Interviewer: The starting design is a nanobody against a polymerase nucleotidyl transferase domain-containing protein from Sulfolobaceae.

The target sequence is: MRVIYEERMEVLNNIEKYLNEIKSAVLEKDPKAKILLFGSFVRGNFRPDSDIDILIISEEFGDNPHKYAELVNYIRDKIKHYSLFEFHVVTKKTYEEWYRKFIDVYREI

The starting nanobody is: QVQLVESGGGLVQAGGSLRLSCAASGFTVRTHSIHWYRQAPGKEREWVAAIINNGSRTHYADSVKGRFTISRDNAKNTVYLQMNSLKPEDTAVYYCNVDILDRNGRLIDYWGQGTQVTVSA

Predicted structure:
């Protein structure tokens, strides 16, 4: 319990470092990708037990369970405390048709 | 508004060099990933190179690695593609490209008009 809490607080206290590492890992695999931060973290109603929602828009990796696993595993190898992050990996079409409608506040990283 | 204007294309003999420019307006090249694509007659548009907004790291298609160099000049808001050791198969219209989120959250591709590169044997 205390170790998990300390790991989550370490991530939150160093969030920009973690976001930069996620961005670097994604762009190394797909230079065309866009990465958005959304959900409660951006809306300002985040709690310490909340997930940080990361949307990755990628034609190569989006909407495909095998490609999702490949990319997310690569990201997880680059960051130590990844359990705080929830990754969504979609194509531009899925972003425009579904996610854009439901995301009210976001930050492009 | 967002615009990309390519220049620097022309006719060159094999083994020669050209430098393409992509002058940008309506956004800052320093904070965006900028791409070069090319399209040869009768072929699909293909990705060539990128300079990404993460530490200005660069990526290249295998067909151009070691011969092409992408760079940017933030003061001029311009991206360059230095093309060395040109081959006839590099003949194409070259386009620069950026994807930008607009104020409504739409992800919009912007393309320049293209610049013709012709490499003679």
């Amino acid at each position: 319990m205390r170790v998990i809490y300390e790991e989550r607080m370490e991530v939150l206290n160093n969030i920009e470092k973690y976001l930069n590492e996620i961005k670097s890992a994604v762009l190394e695999k797909d230079p065309k990708a866009k990465i958005l931060l959304f959900g409660s973290f951006v809306r300002g109603n985040f709690r310490p037990d909340s997930d940080i929602d990361i949307l990755i828009i990628s034609e190569e990796f989006g909407d495909n369970p095998h490609k999702y696993a490949e990319l997310v595993n690569y990201i997880r190898d680059k960051i130590k405390h990844y359990s705080l992050f929830e990754f969504h990996v979609v194509t531009k079409k899925t972003y425009e048709e579904w996610y854009r409608k439901f995301i009210d506040v976001y930050r492009e990283i | 508004q967002v615009q990309l204007v390519e220049s620097g294309g022309g006719l060159v003999q094999a083994g020669g060099s050209l430098r393409l420019s992509c002058a940008a307006s309506g956004f800052t090249v320093r904070t965006h990933s900028i791409h070069w694509y090319r399209q040869a007659p009768g072929k699909e548009r293909e990705w060539v190179a990128a300079i990404i907004n993460n530490g200005s790291r660069t990526h290249y298609a295998d067909s151009v690695k070691g011969r092409f160099t992408i760079s940017r000049d933030n003061a001029k808001n311009t991206v360059y593609l230095q093309m060395n050791s040109l081959k006839p198969e590099d003949t194409a219209v070259y386009y620069c490209n950026v994807d930008i989120l607009d104020r409504n959250g739409r992800l919009i591709d912007y393309w320049g008009q293209g610049t013709q590169v012709t490499v003679s044997a």

How does it sit?

Designer: All structures and binding changes here are computed predictions, with nothing measured in the lab. Numbering is sequential along each chain, with no antibody scheme. The binder's CDR2 meets the target helix carrying K23, S24, L27 and E28, while CDR1 and the framework cover the target's loop residues P31 and K32. In CDR3, L101 and L107 lie against a surface formed by the target's strand residues K34, L36 and I57 and its helical Y95. The backbone of binder residues 104 to 107 hydrogen-bonds along that second helix, from K92 to R100.

Interviewer: The first trial is D99E, in CDR3. What happens?

Designer: The variant is expected to be a stronger binder. Binder D99 forms a salt bridge with target K32 and a backbone hydrogen bond to K34. Glutamate keeps that hydrogen bond, packs against K34 and switches its salt bridge to K92, while the binder's Y37 stops packing on K32. The extra methylene plausibly lets the acid reach a different lysine. This becomes the incumbent, the best design so far and the base for the next trial.

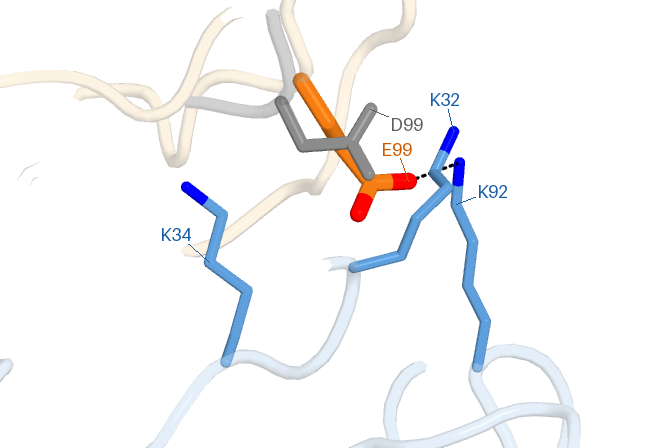
D99E beside target K32, K34 and K92, with the old side chain gray, the new one orange and target residues blue. Here and below, any dashes link polar atoms that lie close in one sampled model; some don't hold up in repeat predictions, and the text doesn't count them.

Interviewer: What about L101M, further along CDR3?

Designer: Predicted binding is essentially unchanged, so leucine stays. It touches the target's L36, Y95, Y106 and E108, and methionine retains all but E108. A flexible hydrophobic chain seems to serve about as well as a branched one.

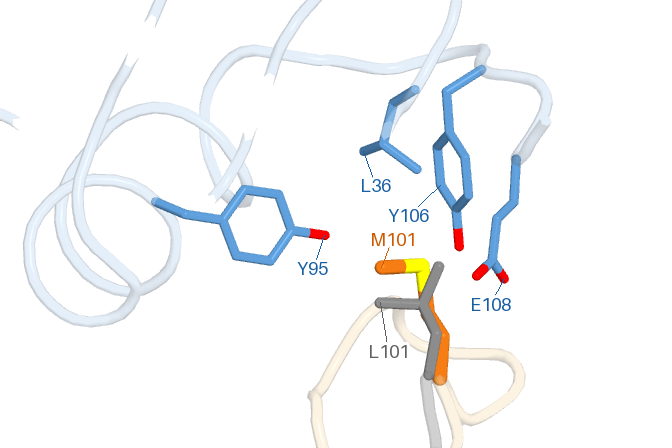
L101M with target L36, Y95, Y106 and E108.

Interviewer: And L107E, in the same loop?

Designer: A much weaker binder is expected. Binder L107 rests against target K34, I57, K92 and Y95, with a backbone hydrogen bond to E96. With glutamate, the complex cannot be placed reliably. Nearby lysines might seem to invite an acid, but their side chains have long hydrocarbon stems, and leucine probably suits that nonpolar surface better.

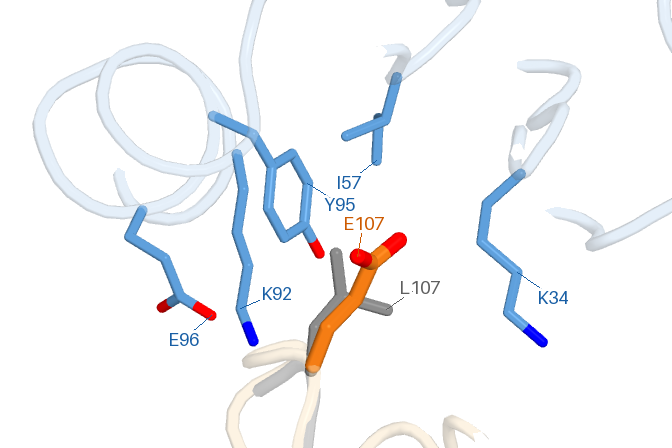
L107E laid onto the earlier design's pose, with target K34, I57, K92, Y95 and E96.

Interviewer: How does D109Y, near the end of CDR3, fare?

Designer: It too is expected to be a far weaker binder, and the incumbent stands. Binder D109 makes a salt bridge with target K92, which a bulky, neutral tyrosine cannot reproduce. No dependable pose emerges, so I can only infer that the lost charge, the added bulk or both are responsible.

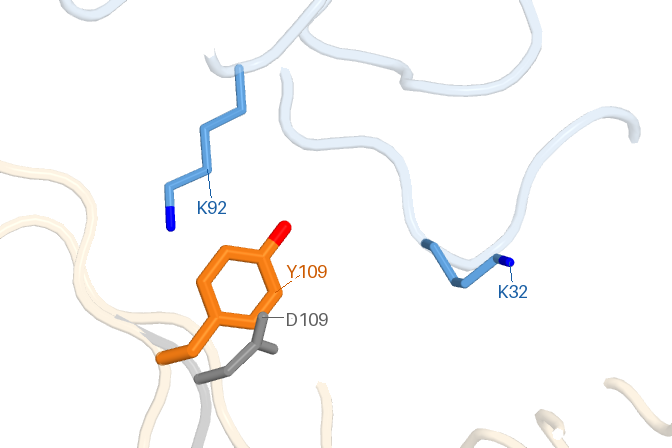
D109Y near target K32 and K92.

Interviewer: What does N104D do in CDR3?

Designer: It leaves expected binding about level and is not kept. Both residues make a backbone hydrogen bond to target R100. The new acid gains no salt bridge with that arginine, which fits a contact that depends little on the side chain.

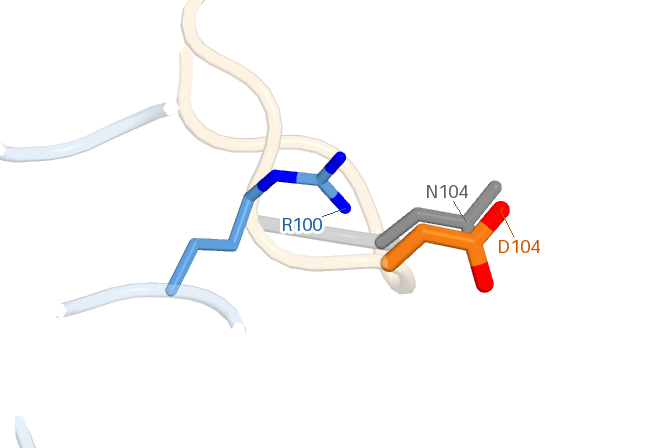
N104D beside target R100.

Interviewer: Take A50W in CDR2 together with N104G and G105H in CDR3.

Designer: That combination is expected to be a much weaker binder. In the incumbent, A50 only grazes target P31, while the backbones of N104 and G105 bond to target R100 and Y95. The variant has no trustworthy pose. Tryptophan might crowd the interface, or moving the glycine might reshape the loop, but this trial cannot separate them.

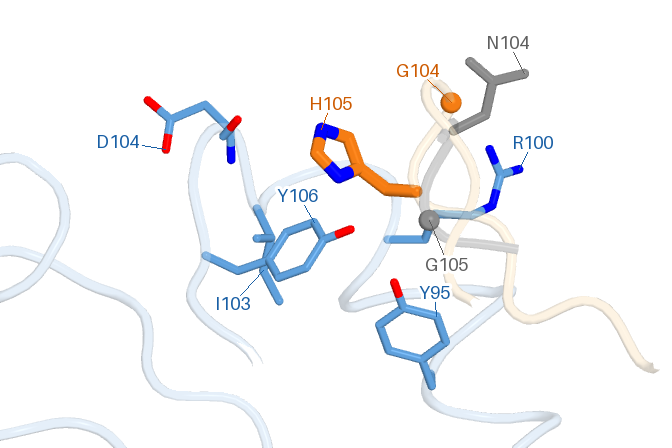
G105H and N104G with target Y95, R100, I103, D104 and Y106.

Interviewer: Suppose N53P and N54G in CDR2 come with R106Y in CDR3.

Designer: The expectation is a weaker binder, so the incumbent holds. Proline gives up the hydrogen bond from binder N53 to target K23, and glycine loses N54's packing on that lysine. Meanwhile, tyrosine removes a positive charge close to target R100, packs against E96 and R100, and hydrogen-bonds to R100. The CDR2 losses may outweigh those new contacts, though no replacement is isolated here.

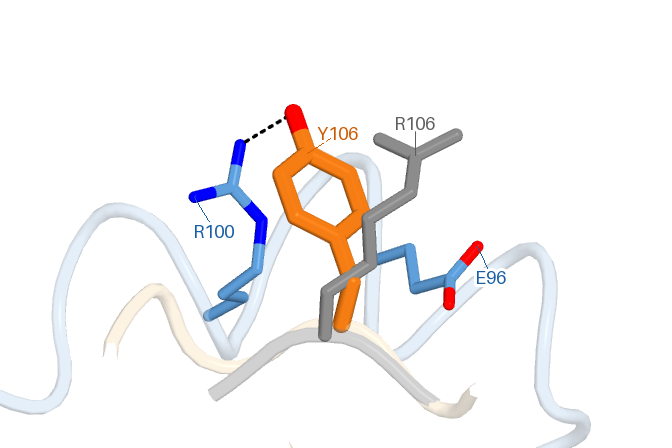
R106Y with target E96 and R100.

Interviewer: Back in CDR3, what comes of L101F?

Designer: This one is expected to be a stronger binder, and it becomes the incumbent, carrying E99 with it. Like leucine, the ring touches target L36, Y95 and E108. It lets go of target Y106 but reaches K34 and I57, while binder L107 stops packing on Y95. A broad, nonpolar ring probably covers the surface between the target's strands and helix more fully.

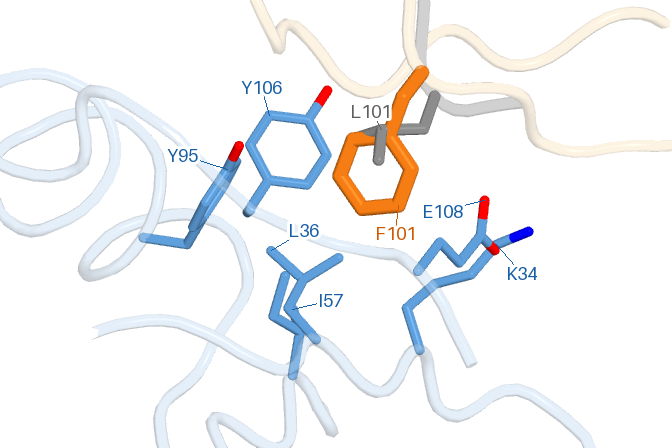
L101F with target K34, L36, I57, Y95, Y106 and E108.

Interviewer: How about I52M and R57F in CDR2, plus G105R in CDR3?

Designer: Together they are expected to make a weaker binder. Methionine packs on target L27 as isoleucine does. Arginine at 105 keeps the backbone bond to target Y95 and adds contacts with R100, I103 and Y106, including a hydrogen bond to the I103 backbone. But phenylalanine loses R57's hydrogen bond to target S24, and binder N54 comes away from K23 and S24. Extra CDR3 contacts apparently do not make up for a loosened CDR2.

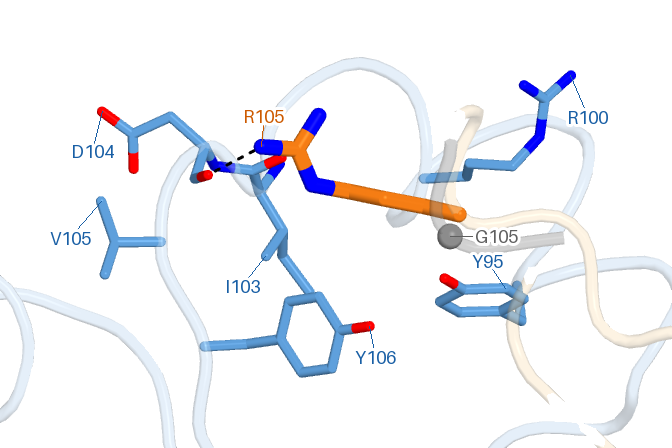
G105R with target Y95, R100, I103, D104, V105 and Y106.

Interviewer: What if A50S and I52L, both in CDR2, accompany L107R?

Designer: Then we expect a far weaker binder, with no reliable pose to inspect. The incumbent's A50 brushes target P31, its I52 packs on L27, and its L107 lies against K34 and K92. Arginine would put a positive charge between those lysines, making it a reasonable suspect, but the milder replacements may contribute too.

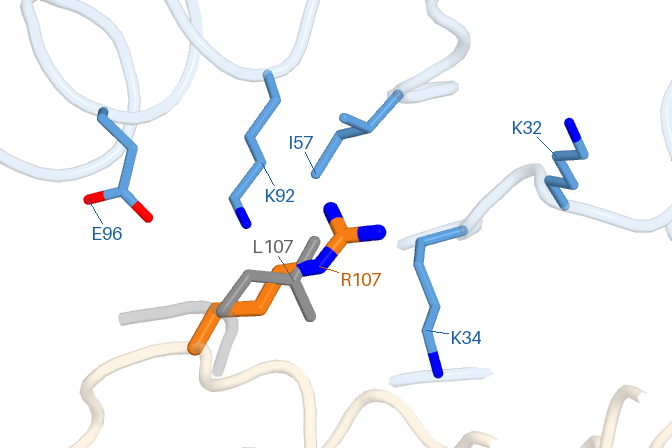
L107R laid onto the earlier design's pose, with target K32, K34, I57, K92 and E96.

Interviewer: And R57F by itself?

Designer: On its own it is expected to be a weaker binder. The ring packs against target S24 but cannot replace arginine's hydrogen bond, and binder N54 loses its bond to S24 as well. That serine seems to favor a polar partner. This replacement could therefore account for the decline seen when it comes with I52M and G105R.

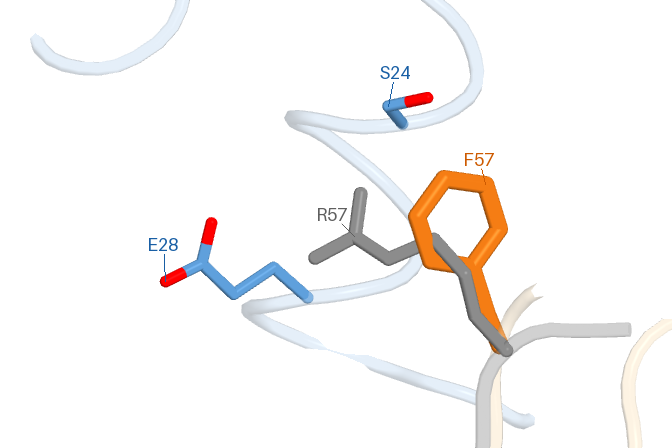
R57F near target S24 and E28.

Interviewer: Consider N53G in CDR2 with F101S and G105K in CDR3.

Designer: The result is expected to be a much weaker binder. Glycine loses the hydrogen bond to target K23, and binder N54 again detaches from K23 and S24. Serine trades all of F101's packing for a hydrogen bond to target Y106. Lysine keeps the backbone bond to Y95 and reaches the target's R100, I103, D104 and Y106, while binder L107 regains Y95 and H59 shifts from E28 to L27. Removing the ring is a likely cost, though its share is unknown.

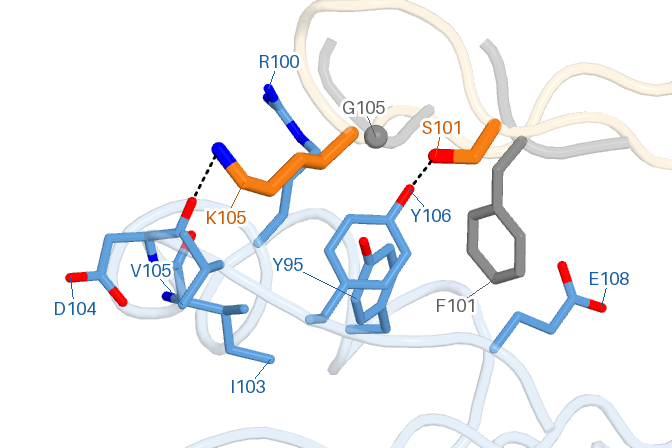
G105K and F101S with target Y95, R100, I103, D104, V105, Y106 and E108.

Interviewer: What does F101Y give?

Designer: A far weaker binder is expected, although the only addition is a hydroxyl. Phenylalanine sits against target K34, L36, I57, Y95 and E108, whereas the tyrosine variant yields no convincing pose. The hydroxyl may clash or be buried without a partner. Since leucine and methionine are tolerated, the site seems to need a nonpolar tip. F101 stays.

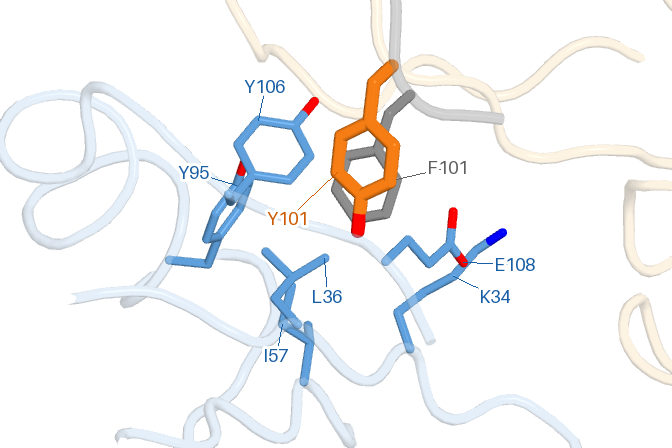
F101Y with target K34, L36, I57, Y95, Y106 and E108.

Interviewer: How does R106Y do alone?

Designer: Expected binding hardly moves, so it is not adopted. The binder's arginine packs on target R100; tyrosine does too, adding a hydrogen bond to it and packing on E96. Those extra contacts bring no clear benefit. The result does suggest that the earlier decline with N53P and N54G comes from the CDR2 replacements, although the incumbent has since changed.

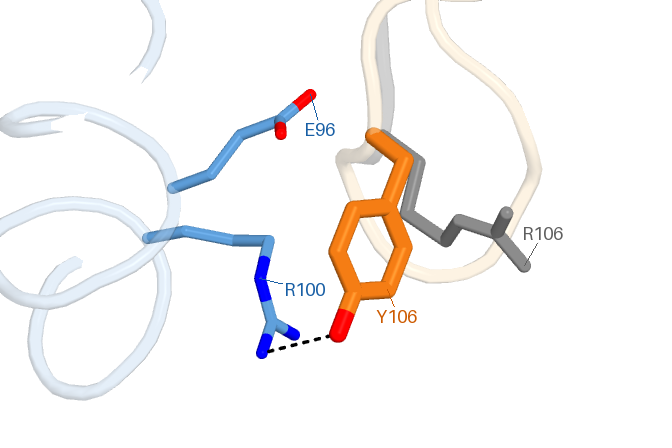
R106Y beside target E96 and R100.

Interviewer: Now combine N54H in CDR2 with N104D and R106Y.

Designer: This variant is expected to be a stronger binder, and the whole set enters the incumbent. Histidine makes no lasting target contact, giving up N54's hold on K23 and S24. Binder D104 keeps the backbone bond to target R100, and binder Y106 engages E96 and R100 as before. Elsewhere, binder R57 goes from hydrogen bonding to packing on S24, H59 moves from E28 to L27, and F101 leaves K34.

The contacts do not readily explain the gain. The CDR3 replacements together make the loop less positive near target R100, which may help, but each has little effect alone and N54H is never isolated.

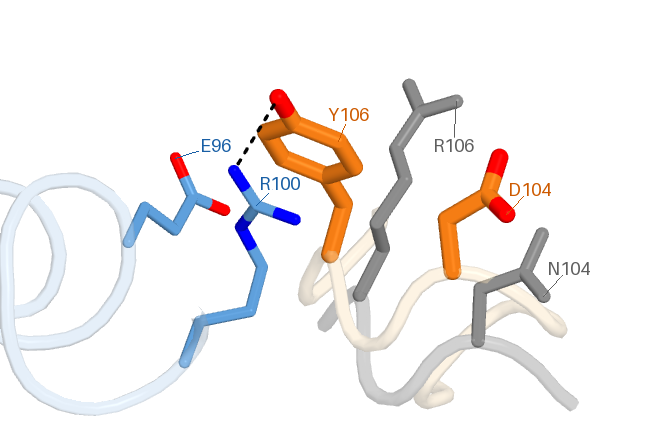
R106Y and N104D with target E96 and R100.

Interviewer: What follows from H54N and S56G in CDR2, along with E99D?

Designer: A weaker binder is expected, and the incumbent remains. Positions 54 and 56 have no persistent target contact before or after. Aspartate at 99 keeps the backbone bond to target K34 but moves its salt bridge from K92 to K32, and binder D109 loses K92 too. Binder N97 gains a bond to K32 and F101 picks up K34 and E108, while W47 leaves K32 and R57 leaves S24. Losing the pairing with K92 might matter, as might a change in CDR2's shape.

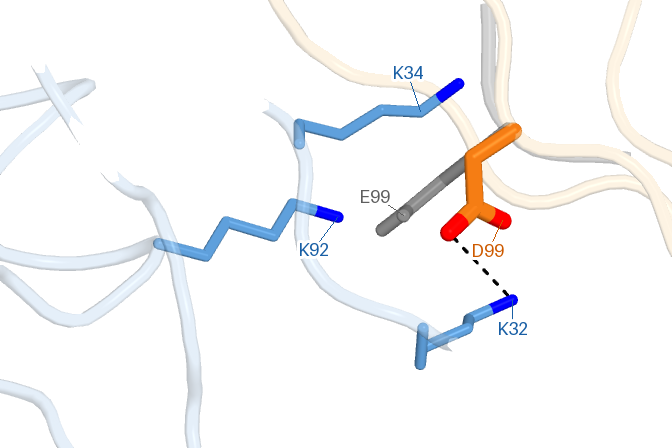
E99D with target K32, K34 and K92.

Interviewer: How about L107D?

Designer: That is expected to be a much weaker binder. Leucine here packs on target K34, with backbone hydrogen bonds to K92 and E96, and the aspartate variant has no credible pose. As with glutamate, an acid probably suits this surface poorly or disturbs the loop that presents those backbone bonds.

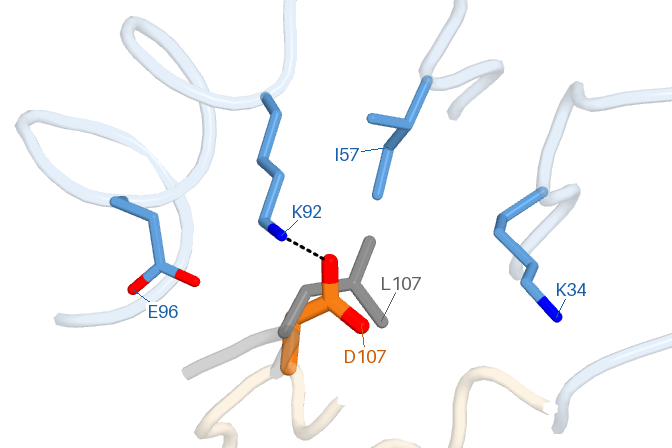
L107D laid onto the earlier design's pose, with target K34, I57, K92 and E96.

Interviewer: And E99D alone?

Designer: It is expected to bind about as well as the incumbent, which keeps E99. Aspartate retains the backbone bond to target K34 and loses the salt bridge to K92, while binder F101 regains K34. So glutamate's early advantage appears to depend on the surrounding design. The decline with H54N and S56G probably involves those CDR2 replacements, alone or in concert with E99D.

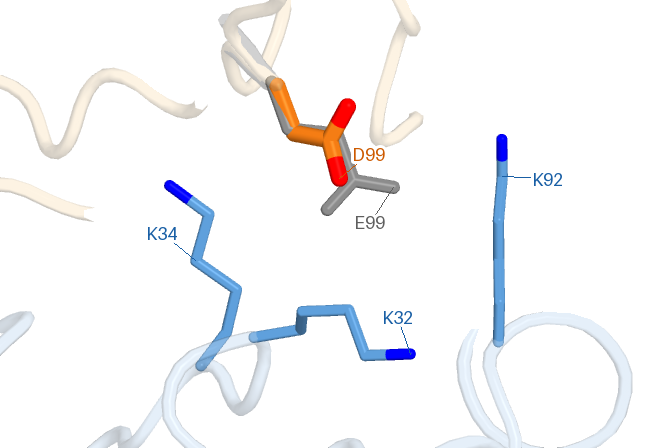
E99D beside target K32, K34 and K92.

Interviewer: Which design comes out best overall?

Designer: The one carrying N54H, D99E, L101F, N104D and R106Y. It is expected to be a far stronger binder than the start, and its modelled interface is confident.

Its sequence is: QVQLVESGGGLVQAGGSLRLSCAASGFTVRTHSIHWYRQAPGKEREWVAAIINHGSRTHYADSVKGRFTISRDNAKNTVYLQMNSLKPEDTAVYYCNVEIFDRDGYLIDYWGQGTQVTVSA

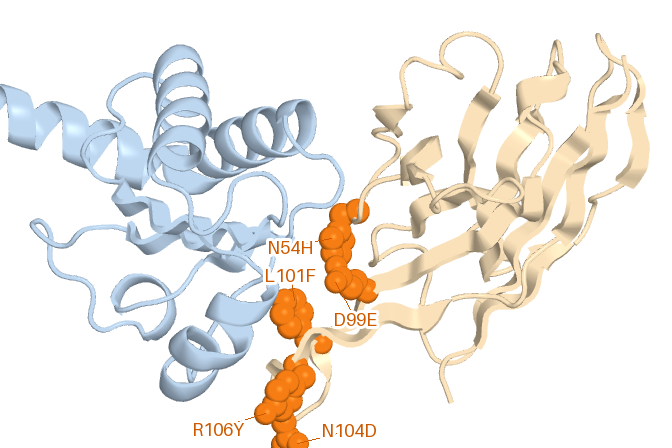
The whole final complex, with the target pale blue, the binder pale orange and side chains that differ from the start as orange spheres.

Interviewer: What does this target want from a binder?

Designer: The predictions favor a nonpolar side chain at binder position 101, best of all phenylalanine, against target L36, I57 and Y95. They favor leucine at 107 against K34, and aspartate at 109 paired with K92. Glutamate at 99 also pairs with K92, though aspartate can serve. The backbone of binder residues 104, 105 and 107 should keep its bonds to the target helix, with D104 and Y106 favored in company with H54.

On the other side, the favored design keeps binder N53 bonded to target K23, I52 on L27 and R57 at S24, with H35, W47 and H59 covering P31 and K32. The predictions argue against tyrosine at 101 or 109, charge at 107 and phenylalanine at 57, and against assuming that more contacts mean a stronger binder.